# Fitting a nanobody to a strand-and-helix site on holo-[acyl-carrier-protein] synthase

A site that mixes exposed backbone, nonpolar patches and charges of both signs poses a hard chemical problem. A binder must cover the hydrophobic surface while finding partners for the polar groups it takes out of water. Bacterial holo-[acyl-carrier-protein] synthase offers such a site where strands meet a helix.

Target sequence: MILGLGTDLIEIERIERSYRRFGHSFLNRVYTPGEIAYCMAKKNYAESLAARFAAKEAGAKALGTGISRGVNWREFEVRRAPGQRPELHLHGRAAQIAARLGIRRLSLSLSHSRTTSIAVVVAED

Starting nanobody: QLQLVESGGGLVQAGGSMRLSCAASRNLDGYSVGWHRQAPGKQRELVAKIDDDGTYYADSVKGRFTISRDNTKNTVYLQMNSLKVEDTAVYYCAAKTKYIDVDYWGQGTQVTVSS

Co-folded model of the target and the binder:
Amino acid sequence: MILGLGTDLIEIERIERSYRRFGHSFLNRVYTPGEIAYCMAKKNYAESLAARFAAKEAGAKALGTGISRGVNWREFEVRRAPGQRPELHLHGRAAQIAARLGIRRLSLSLSHSRTTSIAVVVAED
Amino acid sequence: QLQLVESGGGLVQAGGSMRLSCAASRNLDGYSVGWHRQAPGKQRELVAKIDDDGTYYADSVKGRFTISRDNTKNTVYLQMNSLKVEDTAVYYCAAKTKYIDVDYWGQGTQVTVSS
């Protein structure tokens, strides 16, 4: 049974500007070390960062929460093994909320245009 | 929430056998389920684990313990053979999904192996 659904759109340039302005202060606040390593190894790093930013927003919407007041950006972690679909993994308070809701599966889909990244998250029991 | 209830513990002679059961309140599809044990004064250690991909055993129990799952009963078993005094511990059932970084724990069941 679907317990939650979330989607988010983000302009890739907004993410790139945040990185140019704030550098690693921005990255460390929003992304896990694994996400930073993955994204920053790519020539199109801003696209990858934007996709993960949208995934975190979509994940929070699927839980029915915001990313605020005890629920942090890094608690929504995108993982991607080579040749595999991206996955959303929850930590901390986000994980505790998901557990209380009876969520056992999260499905994540990412897509982009030249200027925009989109993420969709489905939470299931 | 997922609830886990262990049973089957007790007193057993060294060399004997015992089967522990972990009954879940719902279907375990998509869960990784493990048995952990904690002896007095020691840290809790993973003993055996079962998920959709297979099983794992700690070196100290390999060949003597067998983990299995009955999906029709929502139950995971730990068959313990050739028990040794050092197997004495509280045994805990734990489960988690791949995606959610929260473990569900049972209350534990005492296993005491006498010489």

All structures here are predicted, and every effect reflects a model's judgement of the interface rather than a measurement. Numbering runs sequentially along each chain, with no antibody scheme.

At the start, the binder's CDR1 loop gathers around target Arg104. Its CDR3 loop pairs with the backbone of target Leu90 and rests against the helix bearing target Ala95 to Ala99. Each mutant is built on, and compared with, the best design so far, called the incumbent.

## D29R/K98R/Y99T

The modelled interaction gets stronger with D29R/K98R/Y99T, and this mutant becomes the incumbent. In CDR1, Arg29 exchanges aspartate's salt bridge to target Arg105 for one to target Asp125, despite lying near the positive target Arg104. In CDR3, Arg98 keeps the salt bridge to target Glu87 but loses a backbone hydrogen bond to target His89. The smaller Thr99 lies against target His89 instead of Arg105 and Leu106. Better charge pairing may contribute, but the three changes cannot be separated.

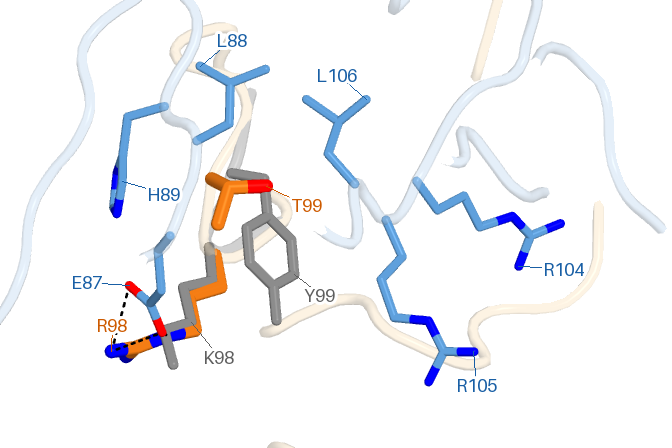
Y99T and K98R near target Glu87, His89, Arg105 and Leu106, with old side chains gray, new ones orange and target residues blue. Each close-up shows one of several predicted models, with close polar atoms joined by dashes; the discussion ignores those that don't recur across predictions.

## N27Q/L28W/Y104I

N27Q/L28W/Y104I is predicted to bind more weakly. Binder Asn27 hydrogen-bonds to target Arg104, whereas glutamine, one methylene longer, only grazes it. Binder positions 28 and 104 lose contacts that were already marginal. The reach of the amide at position 27 may therefore matter.

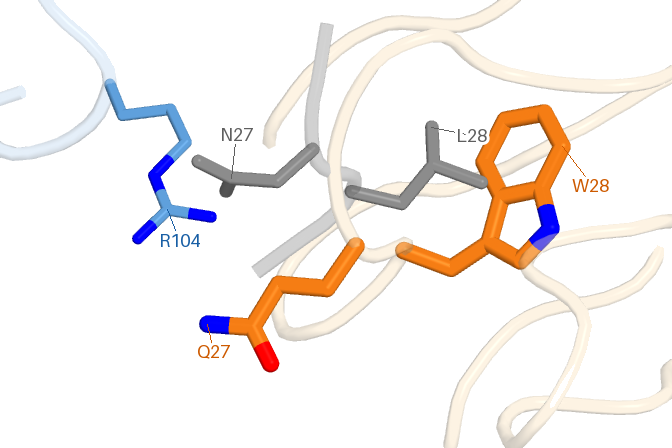
N27Q and L28W beside target Arg104.

## T97S/D101M

For T97S/D101M, the predicted effect is strongly negative. In the incumbent's CDR3, Thr97 touches target Arg104, while Asp101 pairs with the backbone of target Leu90 and hydrogen-bonds to target His91. The mutant cannot be placed reliably, so blaming the lost carboxylate is only an inference.

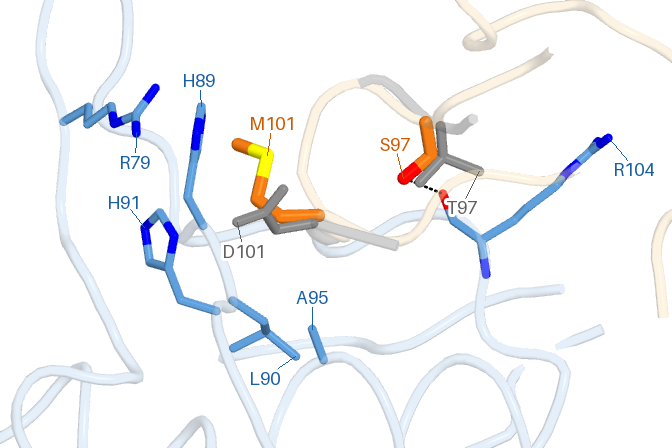
D101M and T97S with target Leu90, His91 and Arg104.

## R26K/Y31F/D101I

By the model, R26K/Y31F/D101I is much less likely to bind. No dependable complex emerges. The two CDR1 changes near target Arg104 are conservative, while the isoleucine side chain at binder position 101 cannot hydrogen-bond to target His91, making it a plausible but unproven cause.

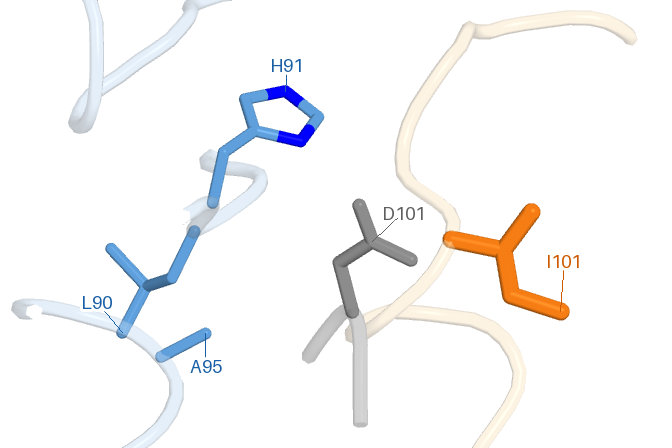
D101I laid onto the earlier design's pose, near target Leu90, His91 and Ala95.

## R26W/N27H/Y104I

With R26W/N27H/Y104I, the modelled interaction gets much weaker. None of the new residues holds a stable contact. Removing binder Arg26 takes a positive charge away from target Arg104, but any relief seems outweighed by the losses, which include the hydrogen bonds of binder Asn27.

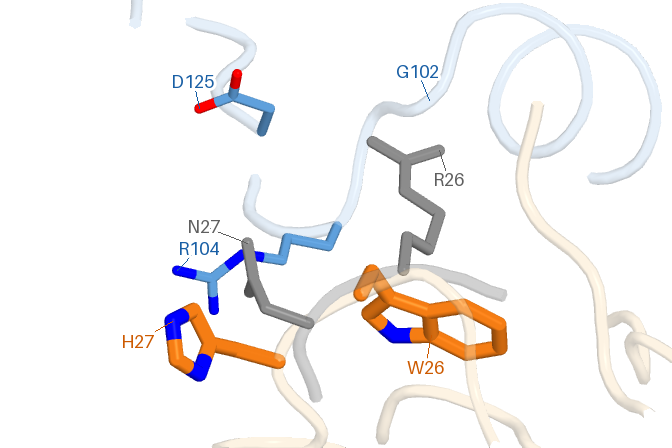
R26W and N27H near target Gly102, Arg104 and Asp125.

## N27I/R29K/V102P

The mutant N27I/R29K/V102P is predicted to bind far more weakly. Both CDR1 positions retain backbone hydrogen bonds to target Arg104, but Ile27 lacks the side-chain bond and Lys29 makes no salt bridge to target Asp125. In CDR3, Pro102 gives up valine's packing against the target helix and may also constrain the loop.

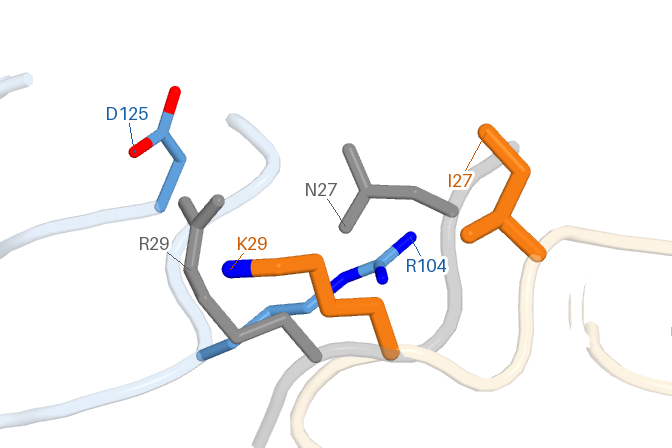
R29K and N27I with target Arg104 and Asp125.

## N27E/L28E/I100W

N27E/L28E/I100W has a large negative predicted effect. Its binding geometry is uncertain, leaving only the old contacts to interpret. Binder Ile100 nestles among target Ala95, Ala98, Ile103 and Arg104, where tryptophan may be too bulky. Adding acids to CDR1, near that arginine, does not rescue the combination.

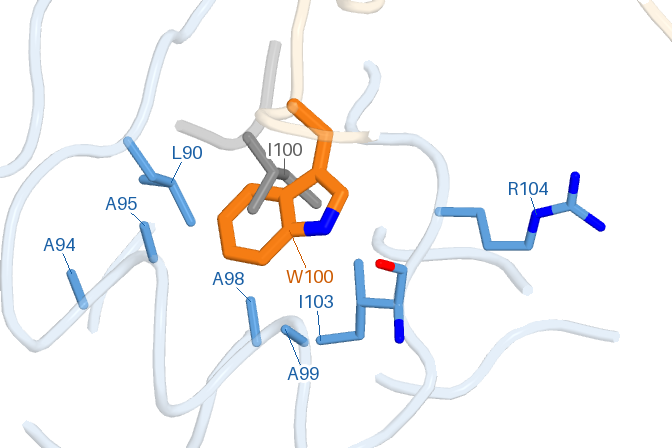
I100W among target Leu90, Ala95, Ala98 and Ile103.

## N27V/D101Y/Y104T

The modelled interaction weakens sharply with N27V/D101Y/Y104T. Binder Tyr101 preserves the backbone pairing with target Leu90, but hydrogen-bonds to target Arg79 and His89 in place of His91. Binder Val27 loses the hydrogen bonds to target Arg104. New contacts, it seems, need not repay the loss of the original polar ones.

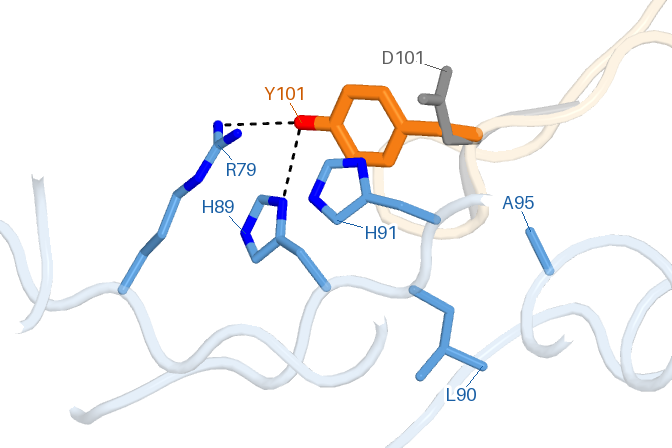
D101Y with target Arg79, His89, Leu90 and His91.

## T99Q/I100Q

T99Q/I100Q is less likely to bind, by the model. Both glutamines find target backbone: binder Gln99 bonds to target Leu88 and Leu106, and binder Gln100 to target Ala99 and Ile103. However, isoleucine's nonpolar contact with the helix disappears. Burying an amide means stripping away its water, a cost these bonds may not cover.

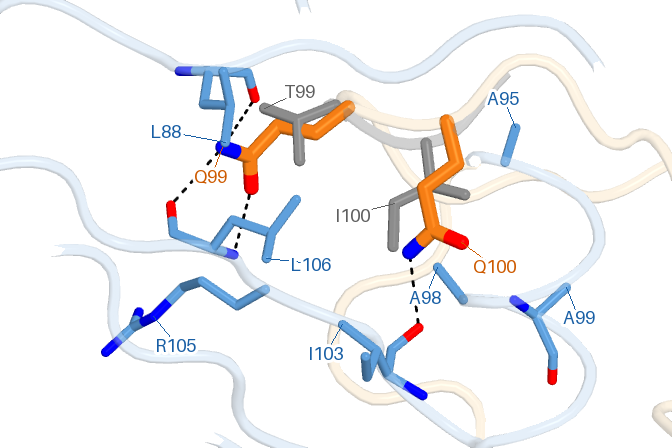
I100Q and T99Q with target Leu88, Ala99, Ile103 and Leu106.

## R98K/T99V

The predicted effect of R98K/T99V is negative. Binder Lys98 still pairs with target Glu87, and binder Val99 keeps threonine's contacts while adding target Leu106. Binder Ile100 shifts from target Ile103 and Arg104 toward target Leu90 and Leu106. These modest differences do not clearly explain the result.

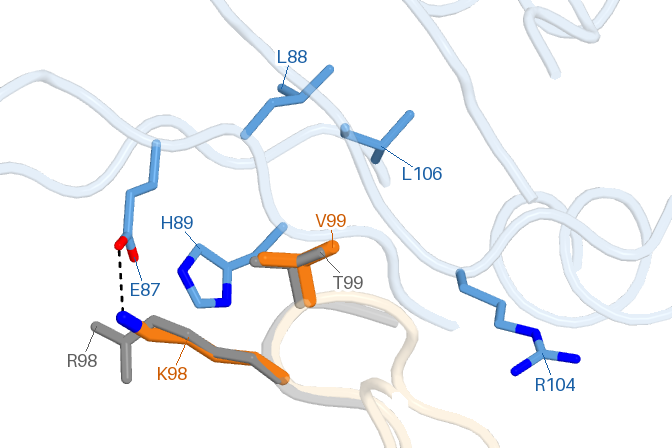
T99V and R98K near target Glu87, His89 and Leu106.

## R29G/T99V

Much weaker binding is predicted for R29G/T99V. Binder Val99 behaves as in the previous mutant. Binder Gly29 keeps its backbone bond but cannot reach target Asp125, and binder Asn27 loses a hydrogen bond to target Arg104. Since both mutants share T99V, the larger drop points toward R29G, perhaps through lost charge pairing and a looser CDR1.

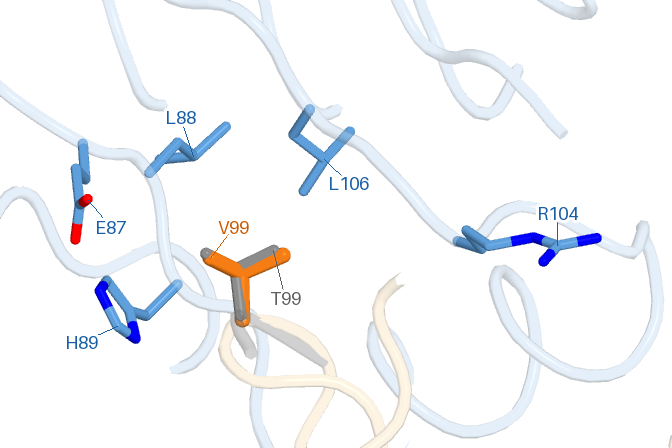
T99V beside target Leu88, His89 and Leu106.

## N27S/Y31W/V102I

N27S/Y31W/V102I makes binding far less likely, by the model. In CDR1, Trp31 still leans on target Arg104, but Ser27 disengages and Arg29 loses its backbone bond to that residue. In CDR3, the larger Ile102 touches target Gln96 and Ala99 but no longer Ala95. Both loops appear to fit less well.

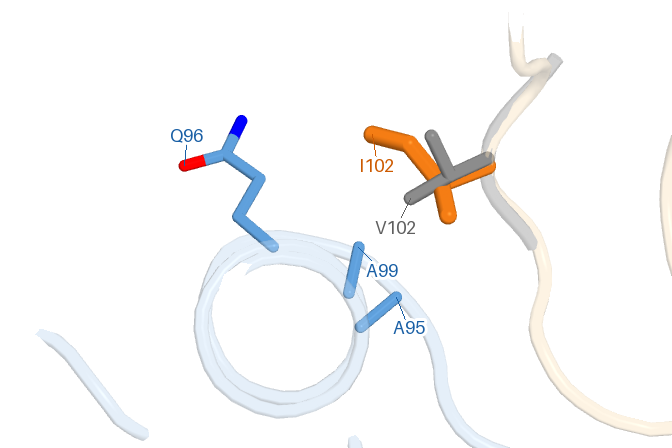
V102I against target Ala95, Gln96 and Ala99.

## R26K/T99K/D101N

For R26K/T99K/D101N, the modelled interaction gets far weaker. There is no trustworthy placement from which to read contacts. Binder Lys99 adds a positive charge and Asn101 removes a negative one, which might suit this arginine-rich surface poorly.

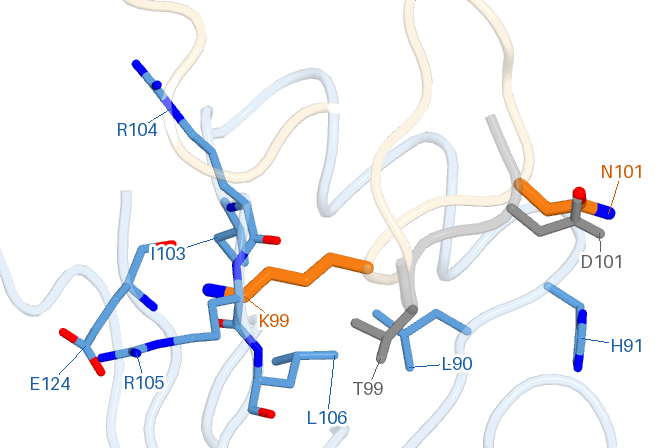
D101N and T99K laid onto the earlier design's pose, near target Leu90, His91, Arg104 and Arg105.

## R29D/S32T/T99Y

R29D/S32T/T99Y is predicted to bind more weakly. It restores two starting residues: binder Tyr99 returns to target Arg105 and Leu106, and binder Asp29 forfeits the bridge to target Asp125. Binder Thr32 makes no lasting contact. Because binder Arg98 remains, K98R alone seems unlikely to explain the first mutant's gain.

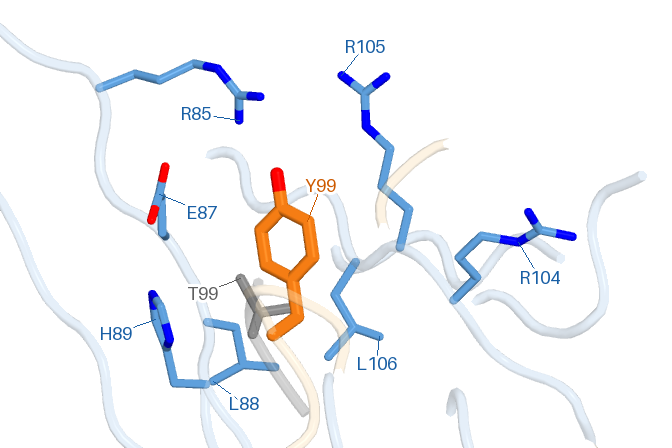
T99Y with target His89, Arg105 and Leu106.

## T99M/D103S

T99M/D103S is predicted to bind more tightly and becomes the incumbent. The flexible binder Met99 leaves target His89 to lie along target Glu87, Arg105 and Leu106, with its backbone pairing intact. Binder position 103 has no persistent contact before or after. Either the new packing or an indirect effect of removing that acid could be responsible.

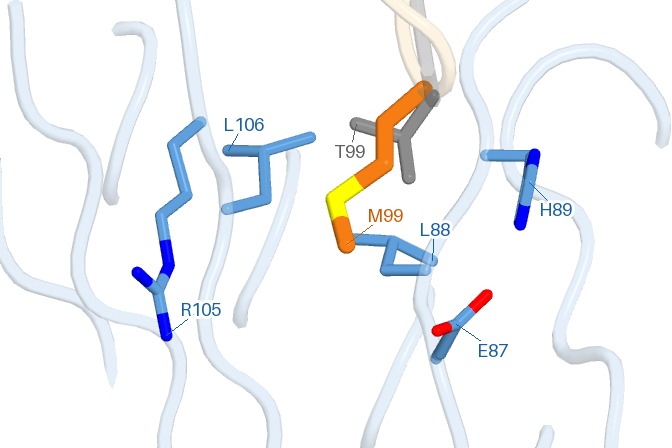
T99M among target Glu87, His89, Arg105 and Leu106.

## N27E/V102Q

With N27E/V102Q, the predicted effect is negative. Despite its complementary charge, binder Glu27 only brushes target Arg104, and binder Arg29 loses the hydrogen bond it makes in the incumbent to the backbone of target Asp125. Binder Gln102 retains valine's helix contacts. A few contacts appear elsewhere, but apparently do not offset the disturbance in CDR1.

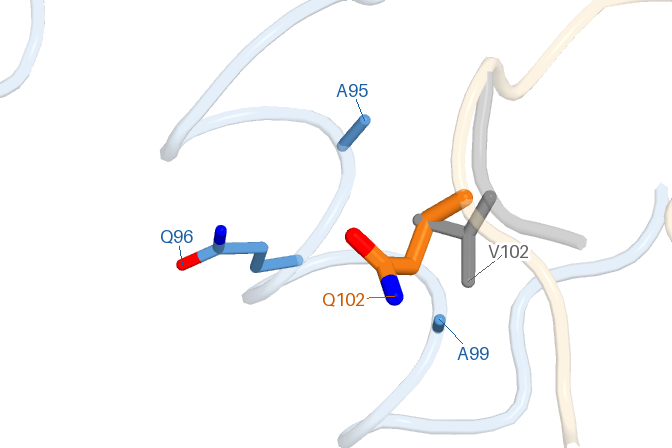
V102Q beside target Ala95, Gln96 and Ala99.

## N27D/T97W/D101N

By the model, N27D/T97W/D101N is much less likely to bind. Binder Trp97 still contacts target Arg104, but binder Asp27 and Arg29 lose their hydrogen bonds to it, possibly through crowding by the indole. Binder Asn101 stays paired with target Leu90 yet no longer hydrogen-bonds to target His91, although its shape resembles aspartate's.

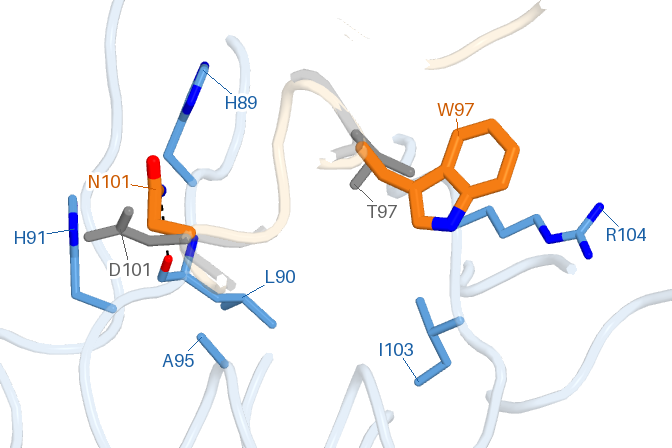
D101N and T97W with target Leu90, His91 and Arg104.

## S32V/T97V/M99T

The modelled interaction gets stronger with S32V/T97V/M99T, so these changes are kept. Binder Val97 rests on target Arg104 as threonine did, binder Thr99 returns to target His89, and binder Val32 has no regular target partner. The contacts do not explain the gain. The valines might improve nonpolar packing or support the loops, but neither is tested alone.

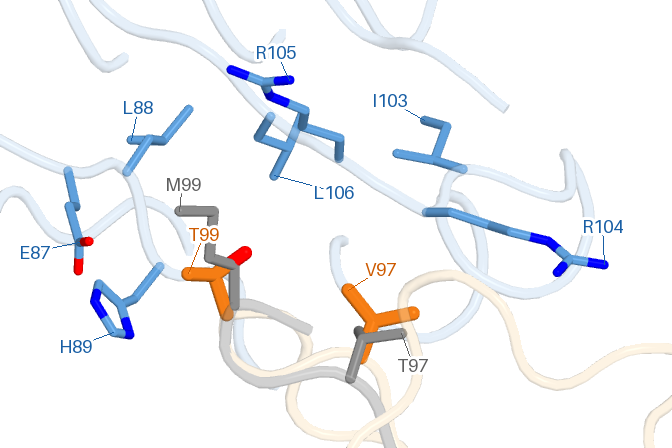
M99T and T97V near target His89, Arg104 and Leu106.

## The resulting design

The S32V/T97V/M99T mutant is the best overall. It carries D29R/S32V/T97V/K98R/Y99T/D103S relative to the start, is predicted to bind far more tightly, and has a confidently modelled interface.

Final sequence: QLQLVESGGGLVQAGGSMRLSCAASRNLRGYVVGWHRQAPGKQRELVAKIDDDGTYYADSVKGRFTISRDNTKNTVYLQMNSLKVEDTAVYYCAAKVRTIDVSYWGQGTQVTVSS

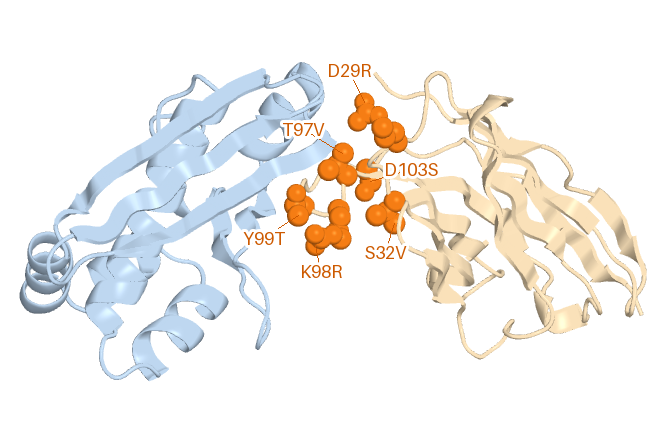
The whole final complex, with the target pale blue, the binder pale orange and side chains that differ from the start as orange spheres.

## What this target wants from a binder

The predictions favor a CDR3 whose backbone, at positions 99 and 101, pairs with target Leu90. Around that pairing, they favor binder Arg98 opposite target Glu87, binder Asp101 bonded to target His91, and the aliphatic binder Ile100 and Val102 against the helix. Binder position 99 allows some latitude, since threonine and methionine both occur in improved designs.

Target Arg104 is the other focus. The favored arrangement holds it with hydrogen bonds from binder Asn27 and the backbone of binder Arg29, and flanks it with binder Tyr31 and a compact Val97. The long side chain of binder Arg29 also reaches target Asp125.

The predictions argue against replacing binder Asn27 or Asp101, even with close relatives, against shortening binder Arg29, and against bulkier or polar residues at binder positions 100 and 102, or proline at 102. Because every mutant combines changes, these preferences are inferred from recurring patterns. Together they suggest that a side chain's precise fit matters more here than added bulk or a nominally complementary charge.